Researcher: How does a nanobody grip a site where charged side chains, content in water, sit among oily and aromatic ones? That is the problem posed by RL22 from Enterocytozoonidae.

The target, possibly a single domain, is: MTAEIRKFVVDFAEQKKDGIVASDDLISYLQAVMKVRNSKIFAAKELQFKDNTTSVEIECKENAVVKKNMKQYVRRFLRYKSLANYIKVMGDGSNKISLNYINPVEEDAEE

The starting nanobody is: EVQLVESGGGLVQAGGSLRLSCVASGIKLYGKLMAWYRQPPGNERDWVATIMGEIIMYADSVKGRFTVSRDNAKNTLYLQMNSLEPEDTATYYCWDHFAGIWGQGTLVTVSS

Here is the predicted structure of the unmutated complex.
Amino acid sequence: MTAEIRKFVVDFAEQKKDGIVASDDLISYLQAVMKVRNSKIFAAKELQFKDNTTSVEIECKENAVVKKNMKQYVRRFLRYKSLANYIKVMGDGSNKISLNYINPVEEDAEE
Amino acid sequence: EVQLVESGGGLVQAGGSLRLSCVASGIKLYGKLMAWYRQPPGNERDWVATIMGEIIMYADSVKGRFTVSRDNAKNTLYLQMNSLEPEDTATYYCWDHFAGIWGQGTLVTVSS
Repeated sequence: MTAEIRKFVVDFAEQKKDGIVASDDLISYLQAVMKVRNSKIFAAKELQFKDNTTSVEIECKENAVVKKNMKQYVRRFLRYKSLANYIKVMGDGSNKISLNYINPVEEDAEE
Repeated sequence: EVQLVESGGGLVQAGGSLRLSCVASGIKLYGKLMAWYRQPPGNERDWVATIMGEIIMYADSVKGRFTVSRDNAKNTLYLQMNSLEPEDTATYYCWDHFAGIWGQGTLVTVSS
């Protein structure tokens, strides 16, 4: 019995429109970071990336990468781009991961 | 009520420079995601540059010629445009992402 295919979608449409995130940057980062973990499992994960311009789809074997891991990799990408203070990573209960701006207006309540 | 008011547009010769201003009221610009867009005559609005905190990103077509800056004391966003080309002719808009508002725009015309 072969492992089931797991698919994640990372959606950054707003950030693409604003020139903050590009799909090719995200894909290159994920490929590099997931490969650098120096794991025999990485080679067996059979990762496939699909560039949809405003989103990226990642396919892998079941349990090779779980949603928690994928969210962590995307958070590392944001830190690498110095965006972690401005953009948070959100899940919606499905295999979709979204990037949302952190609204600093909540911190401007004085004056 | 959040308002954005652009100014500084005008007619300029190719190779010239202009500085646009976007004065905000009703919000503080510090830390906000703000952007400059432009709408060439008969075309859709195109992204020019974005500022978010200390991070500034530019469209490839303006990189090296345009500079975004912010004066927090004056609550003003600036767009310094150098080495202007006729293709830069457009109405320039300031955008506040979180408030979801545009300014009224300021026209820049670059003649050859």

Modeller: All structures and binding effects here are computed, and only experiments could confirm them. Numbering runs sequentially along each chain, not by an antibody scheme. Edits are always to the binder, whose binding loops are called CDRs. The starting design has no reliable predicted pose.

Researcher: If His97→Met in CDR3 were built, would it beat the starting design?

Modeller: Probably not; it is predicted to fall short. Neither version is placed reliably, so contacts cannot say why.

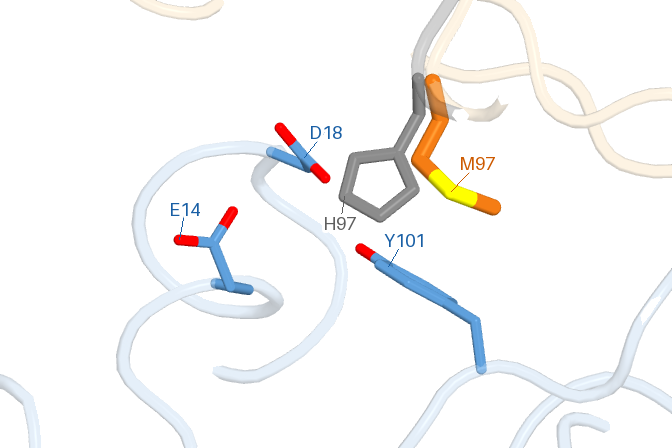
His97→Met, with the old side chain gray, the new one orange, and target Glu14, Asp18 and Tyr101 blue. Each close-up shows one of several predicted models, with close polar atoms joined by dashes; the discussion ignores those that don't recur across predictions.

Researcher: True or false: Thr50→Val in CDR2 strengthens binding.

Modeller: False; predicted binding weakens. A methyl replaces a hydroxyl, which might cost a hydrogen bond, though the pose is uncertain.

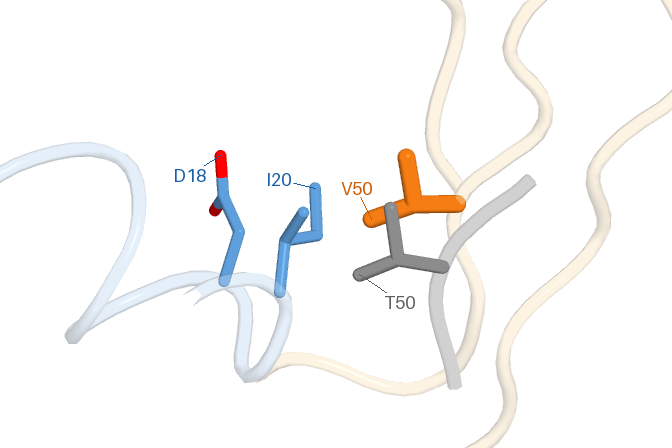
Thr50→Val with target Asp18 and Ile20.

Researcher: Would Met52→Phe in CDR2 with Phe98→Ser in CDR3 strengthen the grip?

Modeller: No, the modelled grip weakens. One loop gains a ring and the other loses one, with no dependable pose to interpret.

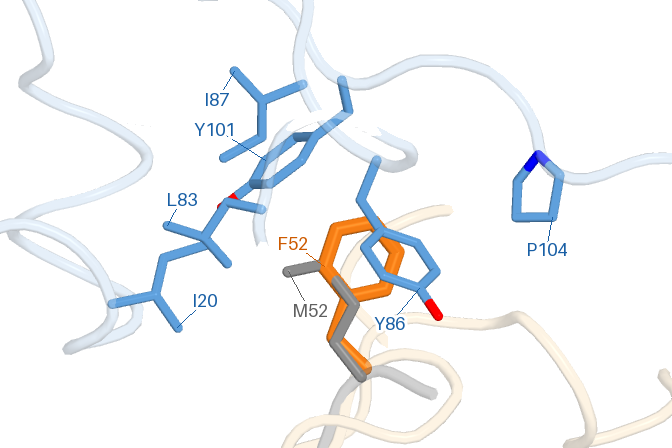
Met52→Phe with target Ile20, Leu83 and Tyr86.

Researcher: Tell me whether Gly53→Leu in CDR2 gains or loses affinity.

Modeller: It loses predicted affinity. Contacts are unresolved, but the loop may need glycine's smallness or flexibility.

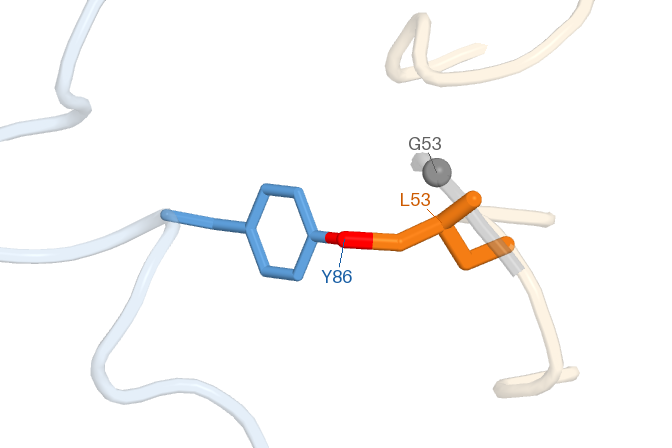
Gly53→Leu with target Tyr86.

Researcher: Compare Lys32→Leu plus Leu33→Tyr, in CDR1, with the starting design: which binds more tightly?

Modeller: The starting design, by prediction. Removing a charge and adding a ring leaves the placement unsettled.

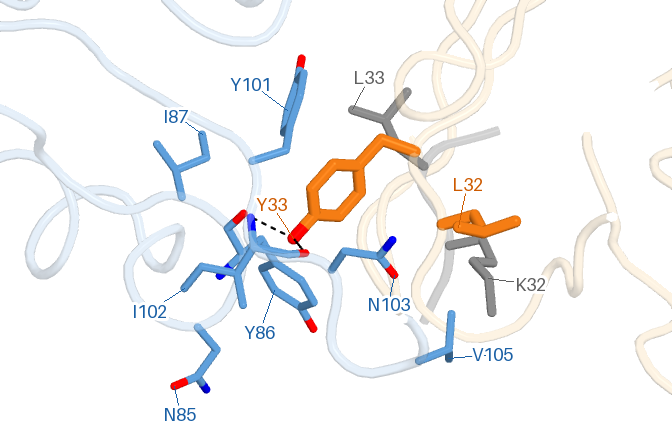
Lys32→Leu and Leu33→Tyr with target Tyr86, Tyr101 and Asn103.

Researcher: Would a variant with Gly31→Asn and Leu33→Phe in CDR1 beat the starting design?

Modeller: Probably not; they are computed to be about even. Neither has trustworthy contacts, and the starting design stays.

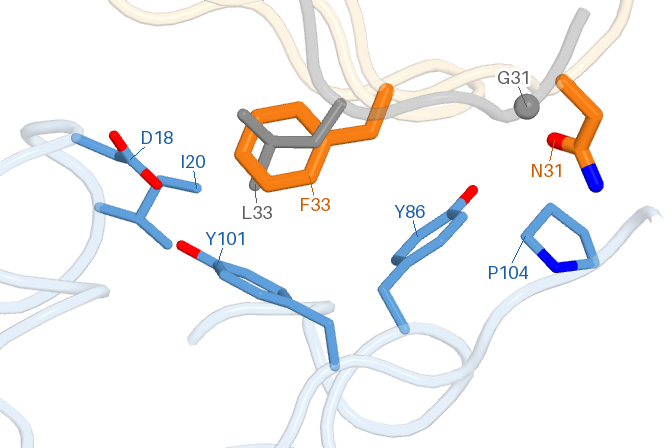
Gly31→Asn and Leu33→Phe with target Asp18, Tyr86 and Tyr101.

Researcher: True or false: Thr50→Ile with Phe98→Gly improves binding.

Modeller: False; binding is expected to weaken. A hydroxyl and a ring disappear together, and no clear pose separates their effects.

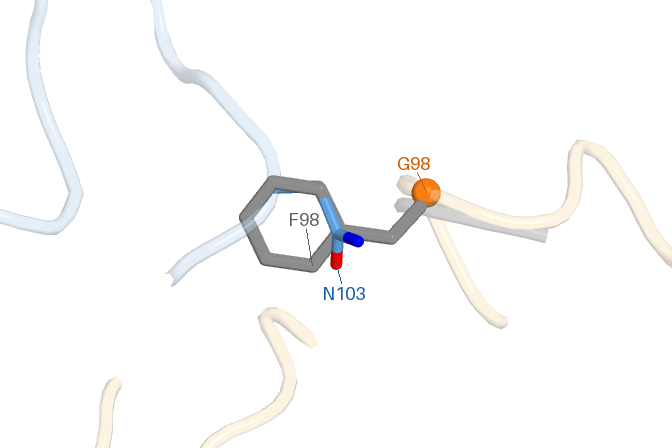
Phe98→Gly with target Asn103, the old binder laid onto the new pose.

Researcher: Would Gly53→Leu with Glu54→Asp in CDR2 tighten the grip?

Modeller: No, the predicted grip loosens. Shortening the neighbouring acid does not rescue Leu53, and the contacts remain unknown.

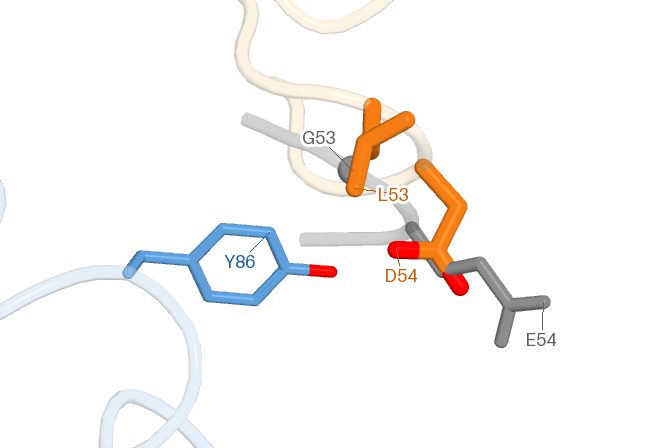
Gly53→Leu and Glu54→Asp with target Tyr86.

Researcher: Does His97→Thr gain or lose affinity?

Modeller: It loses computed affinity. A small polar residue falls short, as methionine does, without a firm pose to explain it.

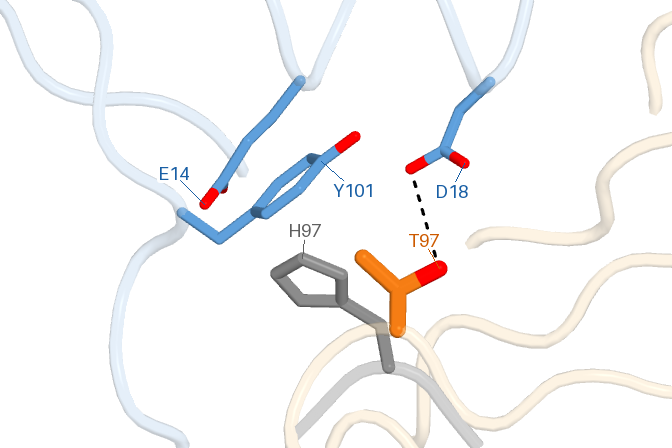
His97→Thr with target Glu14, Asp18 and Tyr101.

Researcher: Which binds more tightly, the starting design or Gly31→Ser with Met57→Phe in CDR2?

Modeller: The variant, by prediction, and it becomes the best design so far. A credible pose emerges, with Phe57 against target Ile20 and Ser31 making no lasting contact. A rigid ring plausibly suits that oily side chain, though this step isolates neither edit.

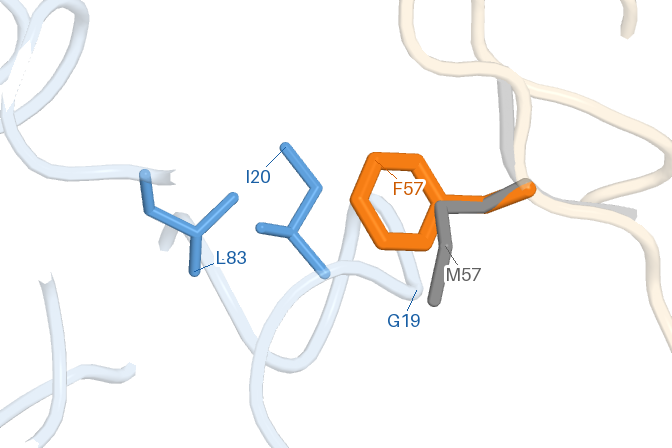
Met57→Phe with target Gly19, Ile20 and Leu83.

Researcher: Would adding Ile55→Val in CDR2, Phe57→Tyr and Phe98→Tyr beat that design?

Modeller: Probably not; it is modelled as weaker. Beforehand, Ile55 meets target Ser82 and Tyr86, Phe57 meets target Ile20, and Phe98 lies along target Tyr101 to Pro104. Afterwards the pose is uncertain; a shorter chain or added hydroxyls may disturb this packing.

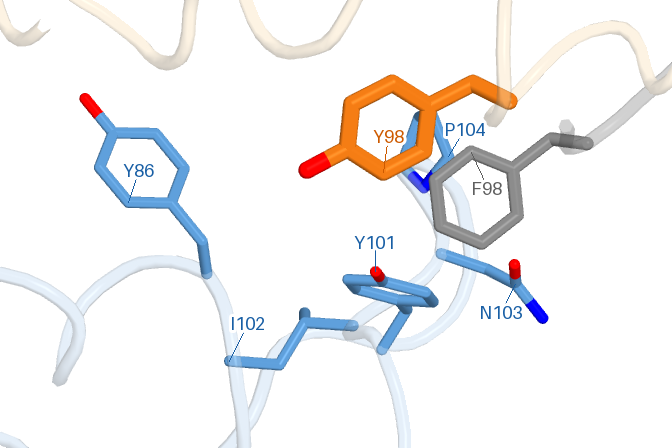
Phe98→Tyr with target Tyr101, Ile102, Asn103 and Pro104.

Researcher: True or false: Phe57→Met, His97→Phe and Phe98→Trp together strengthen binding.

Modeller: False; predicted binding gets far weaker, and the pose becomes unreliable. The ring against target Ile20 goes, while His97 and Phe98, both touching target Tyr101, grow bulkier. Lost packing or crowding could be responsible.

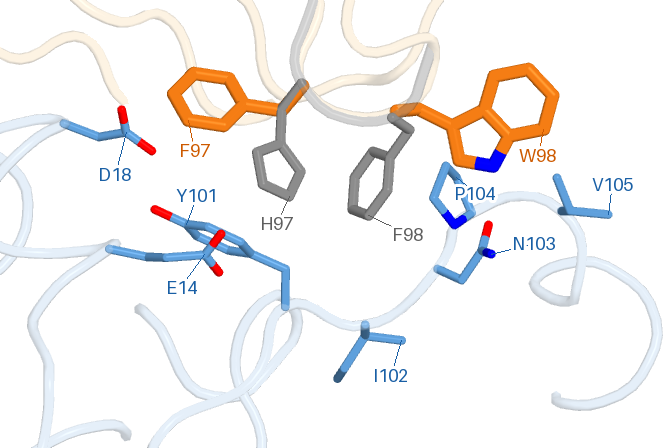
His97→Phe and Phe98→Trp laid onto the earlier pose, with target Glu14, Asp18 and Tyr101.

Researcher: Would Gly53→Ser with Phe98→Glu strengthen the grip?

Modeller: No, the computed grip weakens sharply, leaving no clear placement. Gly53 only grazes target Tyr86, whereas Phe98 covers target Tyr101 to Pro104. A carboxylate probably replaces that ring poorly, though serine may contribute.

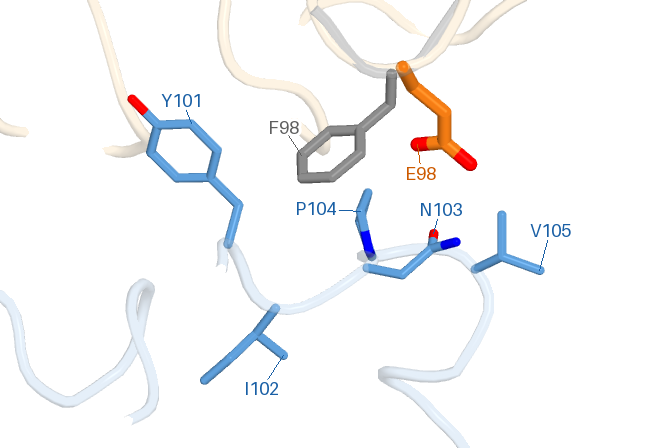
Phe98→Glu laid onto the earlier pose, with target Tyr101 to Val105.

Researcher: Tell me whether Lys32→Val with Met52→Leu gains or loses affinity.

Modeller: It gains predicted affinity, and both edits carry forward. Val32 keeps lysine's contact with target Pro104 and adds Tyr86. Leu52 retains target Ile20 and Tyr86 but gives up Leu83. Compact, branched hydrocarbons may fit better around the tyrosine.

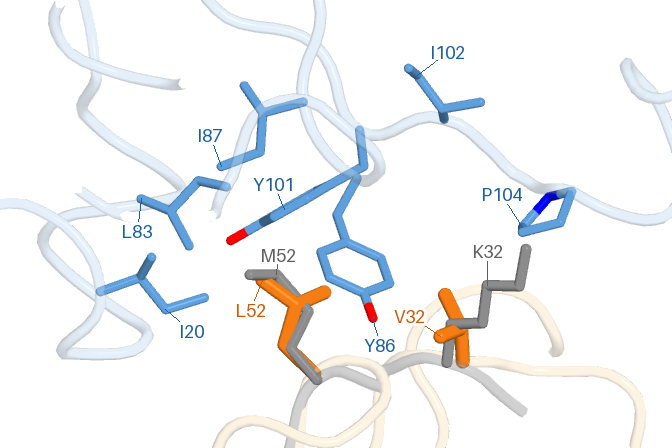
Lys32→Val and Met52→Leu with target Ile20, Leu83, Tyr86 and Pro104.

Researcher: Compare Gly53→Ile plus Phe98→Leu with the best design so far: which binds more tightly?

Modeller: The best design so far, by a wide predicted margin. There, Gly53 brushes target Tyr86 and Phe98 rests on target Tyr101 to Asn103; the variant cannot be placed reliably. Bulk at 53, the missing ring, or both may hurt.

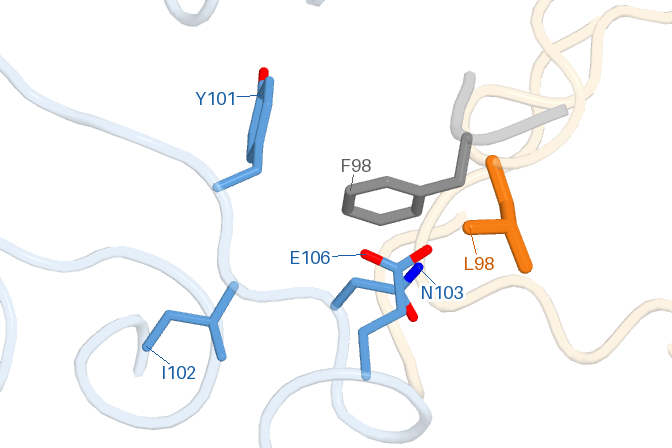
Phe98→Leu laid onto the earlier pose, with target Tyr101, Ile102, Asn103 and Glu106.

Researcher: If Tyr30→Met in CDR1, Ile55→Leu and Ala99→Arg in CDR3 were built in, would binding improve?

Modeller: Most likely, yes, by prediction, and all are kept. Leu55 holds isoleucine's contacts with target Ser82 and Tyr86 and also reaches Leu83, while Phe98 loses target Ile102. Positions 30 and 99 make no stable contact before or after. Leucine's shape may help, but its effect is not isolated.

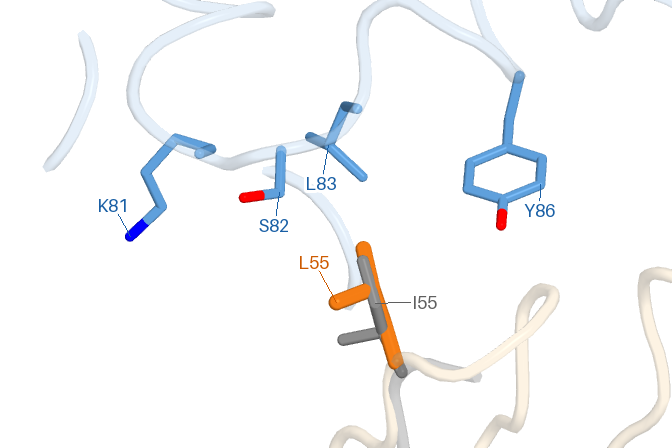
Ile55→Leu with target Lys81, Ser82, Leu83 and Tyr86.

Researcher: True or false: His97→Arg strengthens binding.

Modeller: True, modelled binding improves, and the edit stays. Histidine leans on target Tyr101; arginine instead forms salt bridges with target Glu14 and Asp18 and nestles against the latter. Its reach and positive charge, a combination that methionine and threonine lack, probably explain the gain, even though binder Val32 loses target Pro104.

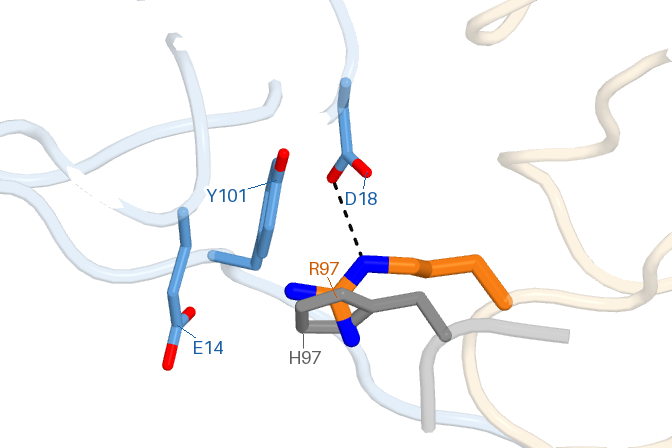
His97→Arg with target Glu14, Asp18 and Tyr101.

Researcher: Would Leu29→Ile in CDR1, Thr50→Val and Phe98→Tyr strengthen the grip?

Modeller: No, the predicted grip is far weaker. Position 29 has no persistent contact either way. Val50 touches target Asp18 and Ile20 but loses threonine's hydrogen bond to the Asp18 backbone. Tyr98 keeps target Pro104 while trading Tyr101 and Val105 for Asn103.

Elsewhere, binder Tyr37 gains a hydrogen bond to target Asp18, and Val32 leaves target Tyr86. Phe57 shifts from target Gly19 to Leu83, and Arg97's packing moves from target Asp18 to Tyr101. The lost backbone bond is a plausible cause, since Thr50→Val also hurts alone, but the other edits may share the blame.

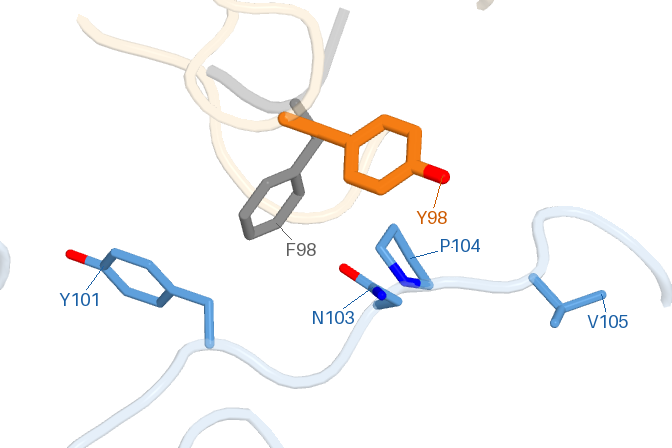
Phe98→Tyr with target Tyr101, Asn103, Pro104 and Val105.

Researcher: Which design is best overall?

Modeller: The one carrying Tyr30→Met, Gly31→Ser, Lys32→Val, Met52→Leu, Ile55→Leu, Met57→Phe, His97→Arg and Ala99→Arg. It is predicted to bind far better than the start, with moderate confidence in its interface.

Its sequence is: EVQLVESGGGLVQAGGSLRLSCVASGIKLMSVLMAWYRQPPGNERDWVATILGELIFYADSVKGRFTVSRDNAKNTLYLQMNSLEPEDTATYYCWDRFRGIWGQGTLVTVSS

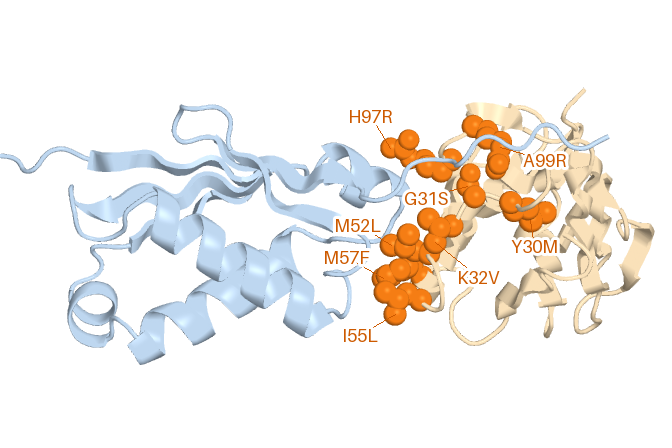
The whole complex, with the target pale blue, the binder pale orange and side chains that differ from the start as orange spheres.

Researcher: What does this target want from a binder?

Modeller: The predictions favor hydrophobic cover over target Ile20, Leu83 and Tyr86, supplied by branched Val32, Leu52 and Leu55 and aromatic Phe57. Binder Leu33 adds packing against target Asp18 and Tyr101, and framework Trp47 against target Asp18 and Gly19.

For the target's acids, they favor long, positive side chains. Arg97, pairing with target Glu14 and Asp18, has the clearest support. Arg99 also meets target Val105 and forms a salt bridge with Asp108 in the finished model, though its own contribution is untested.

They also favor keeping Thr50's hydroxyl for the target's Asp18 backbone, glycine at 53, and Phe98's plain ring against target Tyr101, Pro104 and Val105. The things to avoid are a purely hydrocarbon side chain at 50, bulk at 53, methionine or threonine at 97 and, more tentatively, replacing Phe98: every such variant fares worse, but each carries other edits too.